The target was a MerR family transcriptional regulator from Pseudomonadota, possibly a single domain of it.

Target sequence: MNTTNRTVTPCVVVEEEVQFTLVELSRVCRTDVDQLVTLVMEGVLTPSGEAPERWRFGGATLRRARVALRLSRDLELNAASTALVLDLLDEIDALRSRLRCLGSD

Starting nanobody, numbered sequentially: QVKLEESGGGLVQAGGSLRLSCAASGRNVSDDNNGWFRQTPGKERELVAAIFEDGSYIHYADSVKGRFTISRDNAKSTVYLQMNSLKPEDTAVYYCAAYAKEDRYMYWGPGTQVTVSS

Predicted complex (target, then binder):
Amino acid sequence: MNTTNRTVTPCVVVEEEVQFTLVELSRVCRTDVDQLVTLVMEGVLTPSGEAPERWRFGGATLRRARVALRLSRDLELNAASTALVLDLLDEIDALRSRLRCLGSD
Amino acid sequence: QVKLEESGGGLVQAGGSLRLSCAASGRNVSDDNNGWFRQTPGKERELVAAIFEDGSYIHYADSVKGRFTISRDNAKSTVYLQMNSLKPEDTAVYYCAAYAKEDRYMYWGPGTQVTVSS
């Protein structure tokens, strides 16, 4: 069954971004602040803000952090491998979003 | 080739001080995220302090805040950890680390032993 793409939000997604502090992100992810700082050191996470007390993490970063922590705990991946997996997962998400916009909704 | 080498470890009495140095060869540390980690036998490495490439941010683990100071001398390509008011629980092997953004790789030194006697 073919559906038109006219009744769903356009293929441009505009989201209001929820912002987390470092401490809030650590609570939601159930991990130590130091582990999250390590992910920032390794370039896996890129918060906004100049200093850690001013760092803010968007909602997309929450999912990225959770996946990175799981990859580190479960698969013991290094930073380069973790970044690669996350980039591939982001590409999969982007492709799935485009498929939904093309008519399945 | 990037190499990191720690120095300044040793035996010290509780309440004493040590200064660790981490000399980097093969790269300029001013463009890296640098850190000090420590590890006791049977436990995973834990972050002690980090200094980020923009130089504006330093992070300390709660257990060392107020007692330890991380610094960086870009001219000497050296990262320091000044450790004051040392406690027996600070006993560990201390590793310096550098994240090189161009390489997407974390470099580690071989570590230096710090032992704090009670």

Every structure and effect here came from computational prediction, and nothing was measured.

## Mutant 1: positions 57 and 99

With the binder's tyrosine 57 changed to histidine and tyrosine 99 to phenylalanine, predicted affinity stayed about level, so the starting design remained the baseline. In CDR2, His57 still rested against the target's Ala51. In CDR3, Phe99 kept its contacts with target Met41, Glu42 and Gly43 but lost the hydrogen bond to the Glu42 backbone, suggesting that the hydroxyl was dispensable.

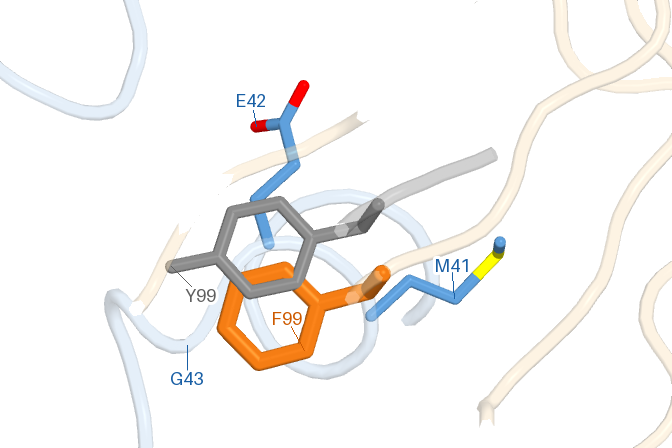
Tyrosine 99 to phenylalanine beside target Met41, Glu42 and Gly43, with the old side chain gray, the new one orange and the target's residues blue. Only one of the repeated predictions is pictured each time, with dashes for its possible hydrogen bonds; the text counts only contacts that most of the models share.

## Mutant 2: positions 35 and 57

Glycine 35 to glutamate, with tyrosine 57 to proline, strongly disfavored predicted binding, and the model could not place the binder reliably. Gly35, in CDR1, had just grazed the target's Met41. A charged side chain might have crowded that greasy residue, or proline might have distorted CDR2.

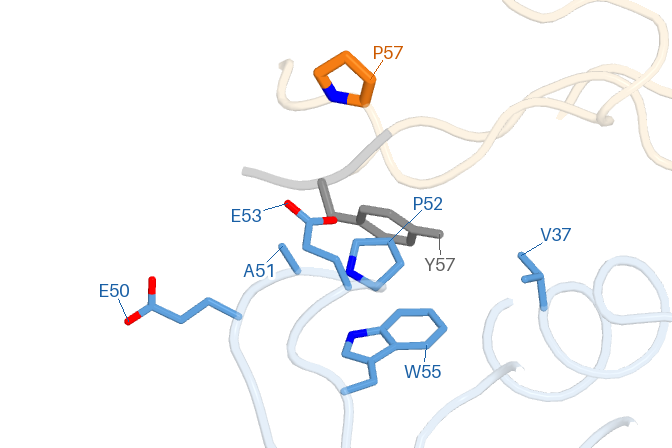
Tyrosine 57 to proline, overlaid on the earlier pose near target Glu50, Ala51, Pro52 and Trp55.

## Mutant 3: positions 33 and 52

Under asparagine 33 to tyrosine and phenylalanine 52 to isoleucine, the modelled interaction was heavily disfavored, with no dependable pose. Asn33 had hydrogen-bonded to the backbone of target Met41, while Phe52 had covered the target's hydrophobic Val37, Val40, Met41 and Trp55. Disturbing either could have been responsible.

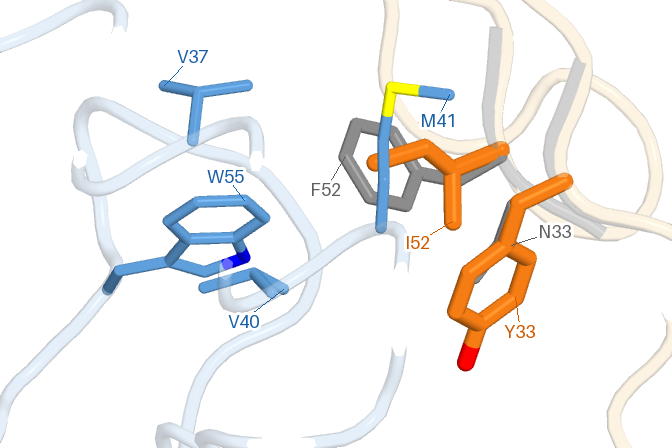
Asparagine 33 to tyrosine and phenylalanine 52 to isoleucine, overlaid on the earlier pose with target Val37, Val40, Met41 and Trp55.

## Mutant 4: positions 59 and 99

Histidine 59 to glycine, with tyrosine 99 to phenylalanine, sharply reduced predicted affinity and left the pose uncertain. His59, in CDR2, had hydrogen-bonded to target Asp34 and leaned on Val37, and glycine has no side chain to do either. Since Phe99 had been tolerated earlier, losing the histidine was the likelier cause.

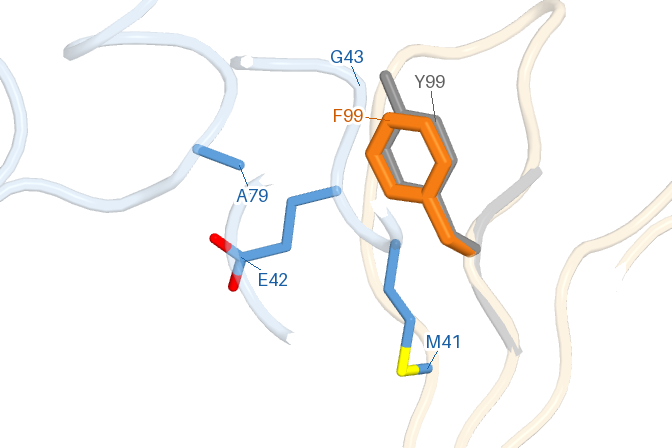
Tyrosine 99 to phenylalanine, overlaid on the earlier pose near target Met41, Glu42 and Gly43.

## Mutant 5: position 35

The glycine 35 to methionine mutant probably bound far worse, according to the model, which found no convincing arrangement. Here the mutation stood alone. Even a flexible, hydrophobic side chain was poorly tolerated, so the glycine may have been leaving room for the target's Met41.

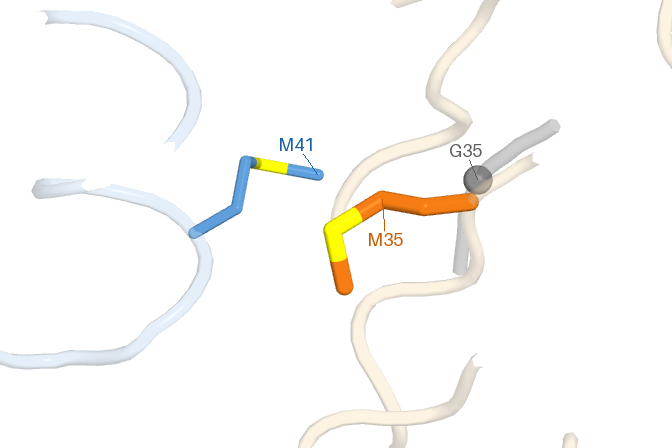
Glycine 35 to methionine, with target Met41.

## Mutant 6: positions 58 and 100

When isoleucine 58 to threonine and alanine 100 to aspartate were introduced, predicted binding improved, and this became the baseline. Position 58 only brushed target Pro52 before and after, and position 100 had no consistent partner. The binder's Phe52 even lost contact with target Val37 and Val40, so the contacts did not explain the gain.

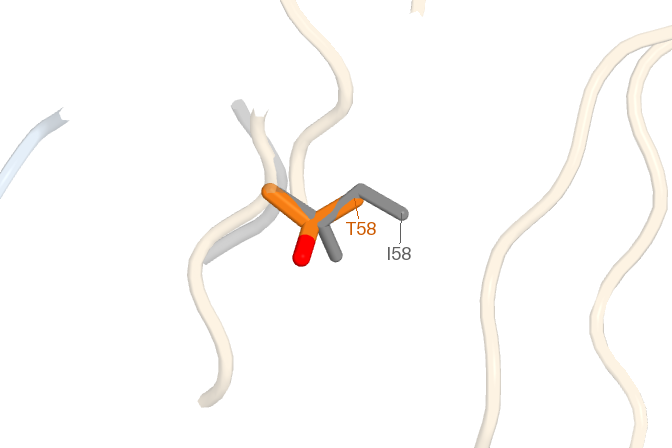
Isoleucine 58 to threonine, with no target residue near enough to draw.

## Mutant 7: position 55

For glycine 55 to serine, predicted affinity rose, and the mutation joined the baseline. Neither residue made lasting contact with the target. Serine allows fewer backbone shapes than glycine and may have steadied CDR2, but that was only an inference.

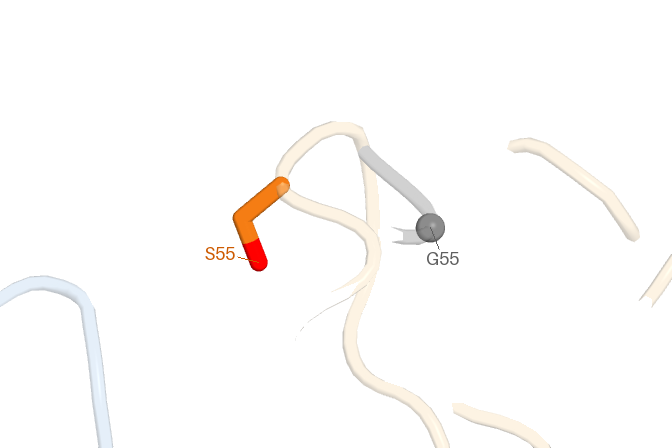
Glycine 55 to serine, with the old binder overlaid on the new pose and no target residue near enough to draw.

## Mutant 8: position 57

Tyrosine 57 to methionine had a roughly neutral influence on predicted binding and was not kept. The tyrosine by now lay against the target's Glu50 and Ala51, and methionine reached Pro52 and Trp55 as well. Extra packing on this loop apparently bought little.

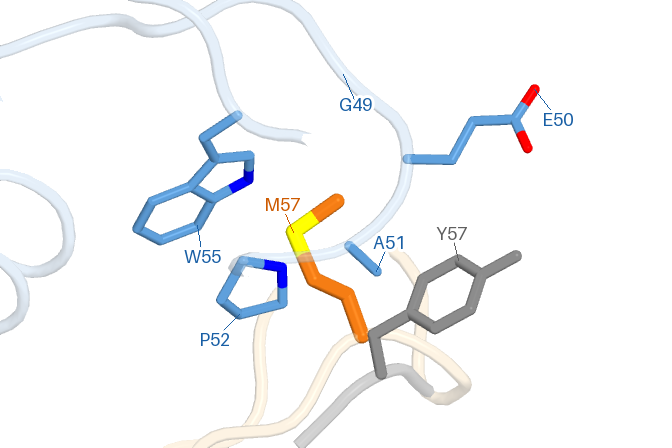
Tyrosine 57 to methionine, with target Glu50, Ala51, Pro52 and Trp55.

## Mutant 9: position 33

Under asparagine 33 to leucine, the computed interaction was strongly disfavored, and no trustworthy pose emerged. Leucine is close to asparagine in size, but its side chain cannot hydrogen-bond to the backbone of target Met41. Together with the earlier tyrosine mutant, this suggested a need for a compact polar group.

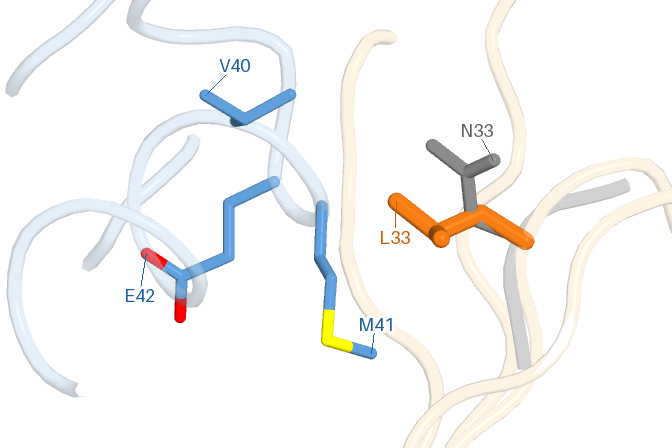
Asparagine 33 to leucine, overlaid on the earlier pose with target Val40, Met41 and Glu42.

## Mutant 10: positions 35 and 105

Glycine 35 to leucine, with tyrosine 105 to phenylalanine, greatly reduced predicted affinity, leaving the binder's placement unresolved. Tyr105, in CDR3, had rested on target Ala80 and lost only a hydroxyl. Given the methionine result at position 35, crowding of target Met41 seemed more plausible, though the mutations were not separated.

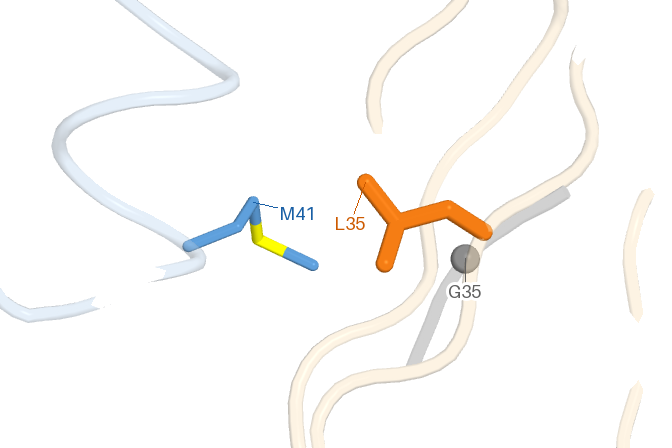
Glycine 35 to leucine, with target Met41.

## Mutant 11: positions 35 and 99

The mutant combining glycine 35 to alanine and tyrosine 99 to asparagine was predicted to bind far worse. Ala35 still only grazed target Met41, but the binder's Asn33 lost its hydrogen bond to that residue and framework Phe37 lost its packing on it. Asn99 no longer reached target Gly43, and the binder's Arg104 came near a like charge, target Arg64. Either mutation could have unsettled the fit.

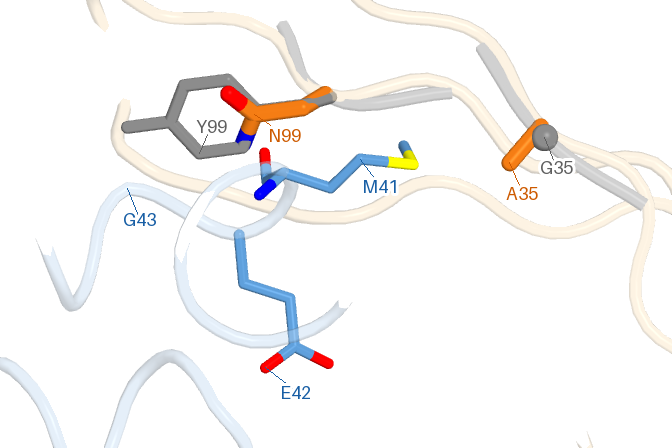
Glycine 35 to alanine and tyrosine 99 to asparagine, with target Met41, Glu42 and Gly43.

## Mutant 12: positions 52 and 57

When phenylalanine 52 and tyrosine 57 were both changed to valine, predicted binding weakened greatly. Phe52 had spanned the target's Met41, Pro52 and Trp55, whereas valine reached only Trp55. Val57 kept target Glu50 and Ala51 and added Pro52, so the missing ring at binder position 52 was the stronger suspect.

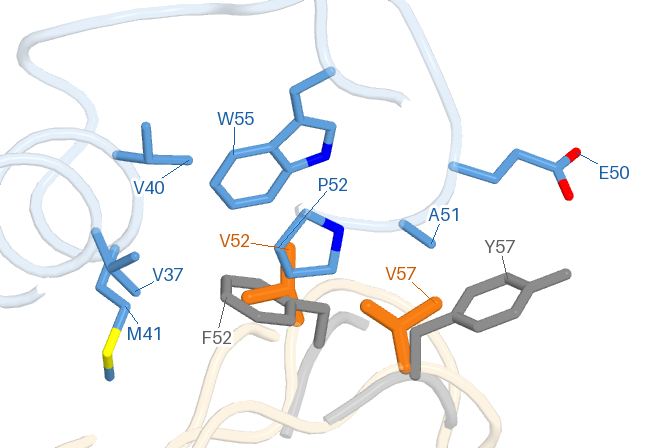
Phenylalanine 52 and tyrosine 57 to valine, with target Met41, Glu50, Ala51, Pro52 and Trp55.

## Mutant 13: positions 52 and 59

For phenylalanine 52 to methionine with histidine 59 to methionine, predicted affinity fell steeply, and the pose could not be trusted. Methionine offered neither a flat ring for the target's hydrophobic patch nor a good hydrogen-bond donor for its Asp34. Either loss might have mattered.

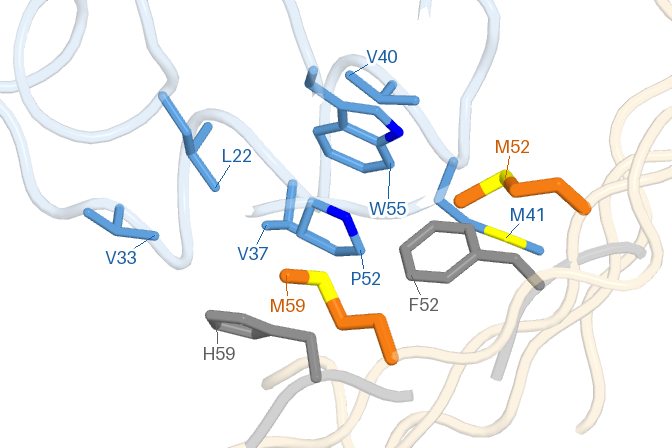
Phenylalanine 52 and histidine 59 to methionine, with target Val37, Met41, Pro52 and Trp55.

## Mutant 14: position 106

Methionine 106 to histidine, in CDR3, disfavored predicted binding. Met106 had lain across target Met41 and Glu42. Histidine hydrogen-bonded to Glu42 but let go of Met41, as did the binder's Ala50. The new polar contact apparently did not repay the lost hydrophobic packing.

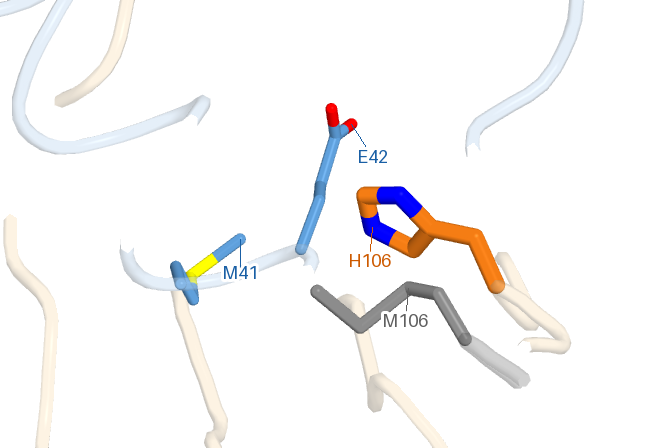
Methionine 106 to histidine, with target Met41 and Glu42.

## Mutant 15: positions 54 and 57

Under aspartate 54 to asparagine and tyrosine 57 to glycine, the modelled interaction was favored, and both entered the baseline. Position 54 stayed clear of the target, and Gly57 only skimmed target Glu50, Ala51 and Pro52. The binder's Tyr99 slipped off target Met41, but Ser56 and Asn33 gained hydrogen bonds to the backbones of target Glu50 and Val40, respectively. Removing a ring or a negative charge may have let CDR2 settle differently.

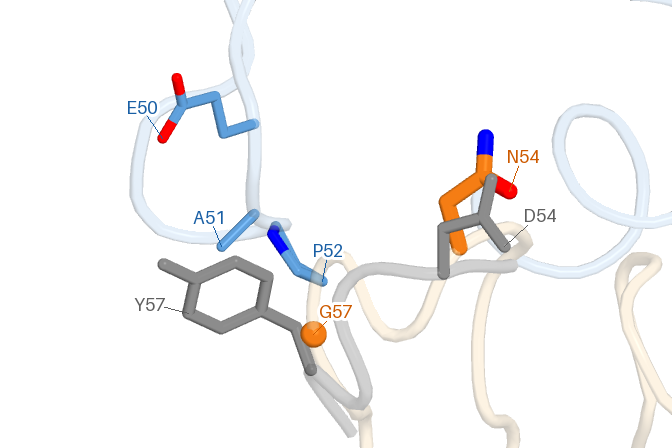
Aspartate 54 to asparagine and tyrosine 57 to glycine, with target Glu50, Ala51 and Pro52.

## Mutant 16: positions 34 and 106

Asparagine 34 to glutamine, with methionine 106 to arginine, reduced predicted affinity and was set aside. Position 34, in CDR1, only brushed target Met41 either way. Arg106 formed a salt bridge with target Glu42 but gave up Met41, although the binder's Tyr99 regained it. This echoed the histidine trade, without ruling out a cost from glutamine.

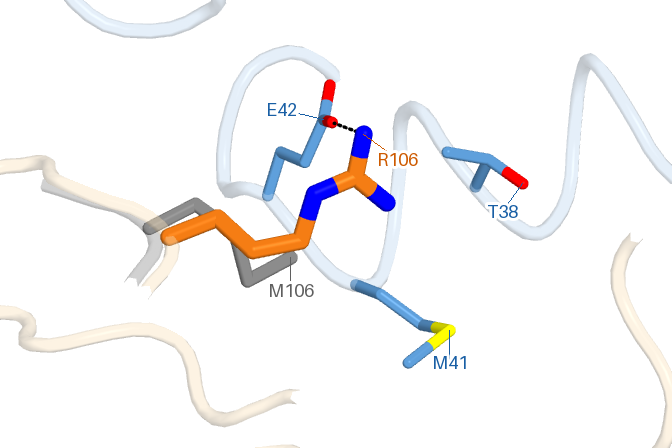
Methionine 106 to arginine, with target Thr38, Met41 and Glu42.

## The overall best design

Mutant 15 came out best, carrying Asn54, Ser55, Gly57, Thr58 and Asp100. It was predicted to bind far better than the start, with moderate confidence in its interface.

Final sequence: QVKLEESGGGLVQAGGSLRLSCAASGRNVSDDNNGWFRQTPGKERELVAAIFENSSGTHYADSVKGRFTISRDNAKSTVYLQMNSLKPEDTAVYYCAAYDKEDRYMYWGPGTQVTVSS

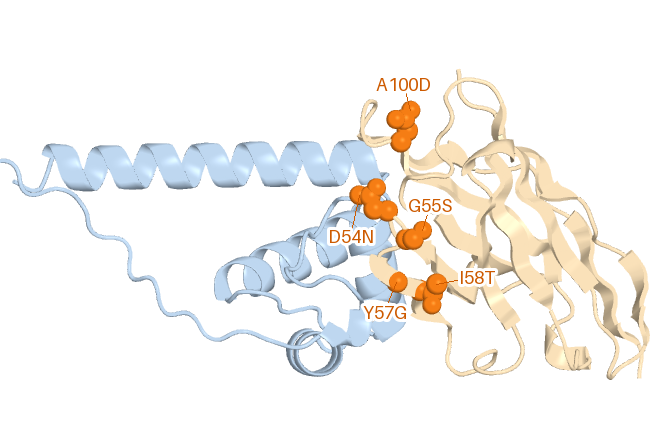
The final complex, with the target pale blue, the binder pale orange and side chains that differ from the start as orange spheres.

So what did this target want? The predictions favored hydrophobic cover for its helical Met41, supplied by the binder's Phe37, Ala50, Phe52 and Met106, with framework Leu47 on target Val37 nearby. They favored aromatic rings at binder positions 52 and 99, and no side chain at 35.

Around that core, the preferred designs kept polar links: binder Asn33 to the backbone of target Val40 and Met41, Ser56 to the backbone of Glu50, His59 to Asp34, and Arg104 in a salt bridge with Asp87, though Ser56 and Arg104 were never varied.

The predictions argued against enlarging Gly35, putting a hydrophobic or bulky residue at 33, replacing Phe52 or His59, and trading Met106 for a polar partner to target Glu42. Position 57 needed no large side chain, and the predicted gains all came from mutations at the edge of the interface or outside it.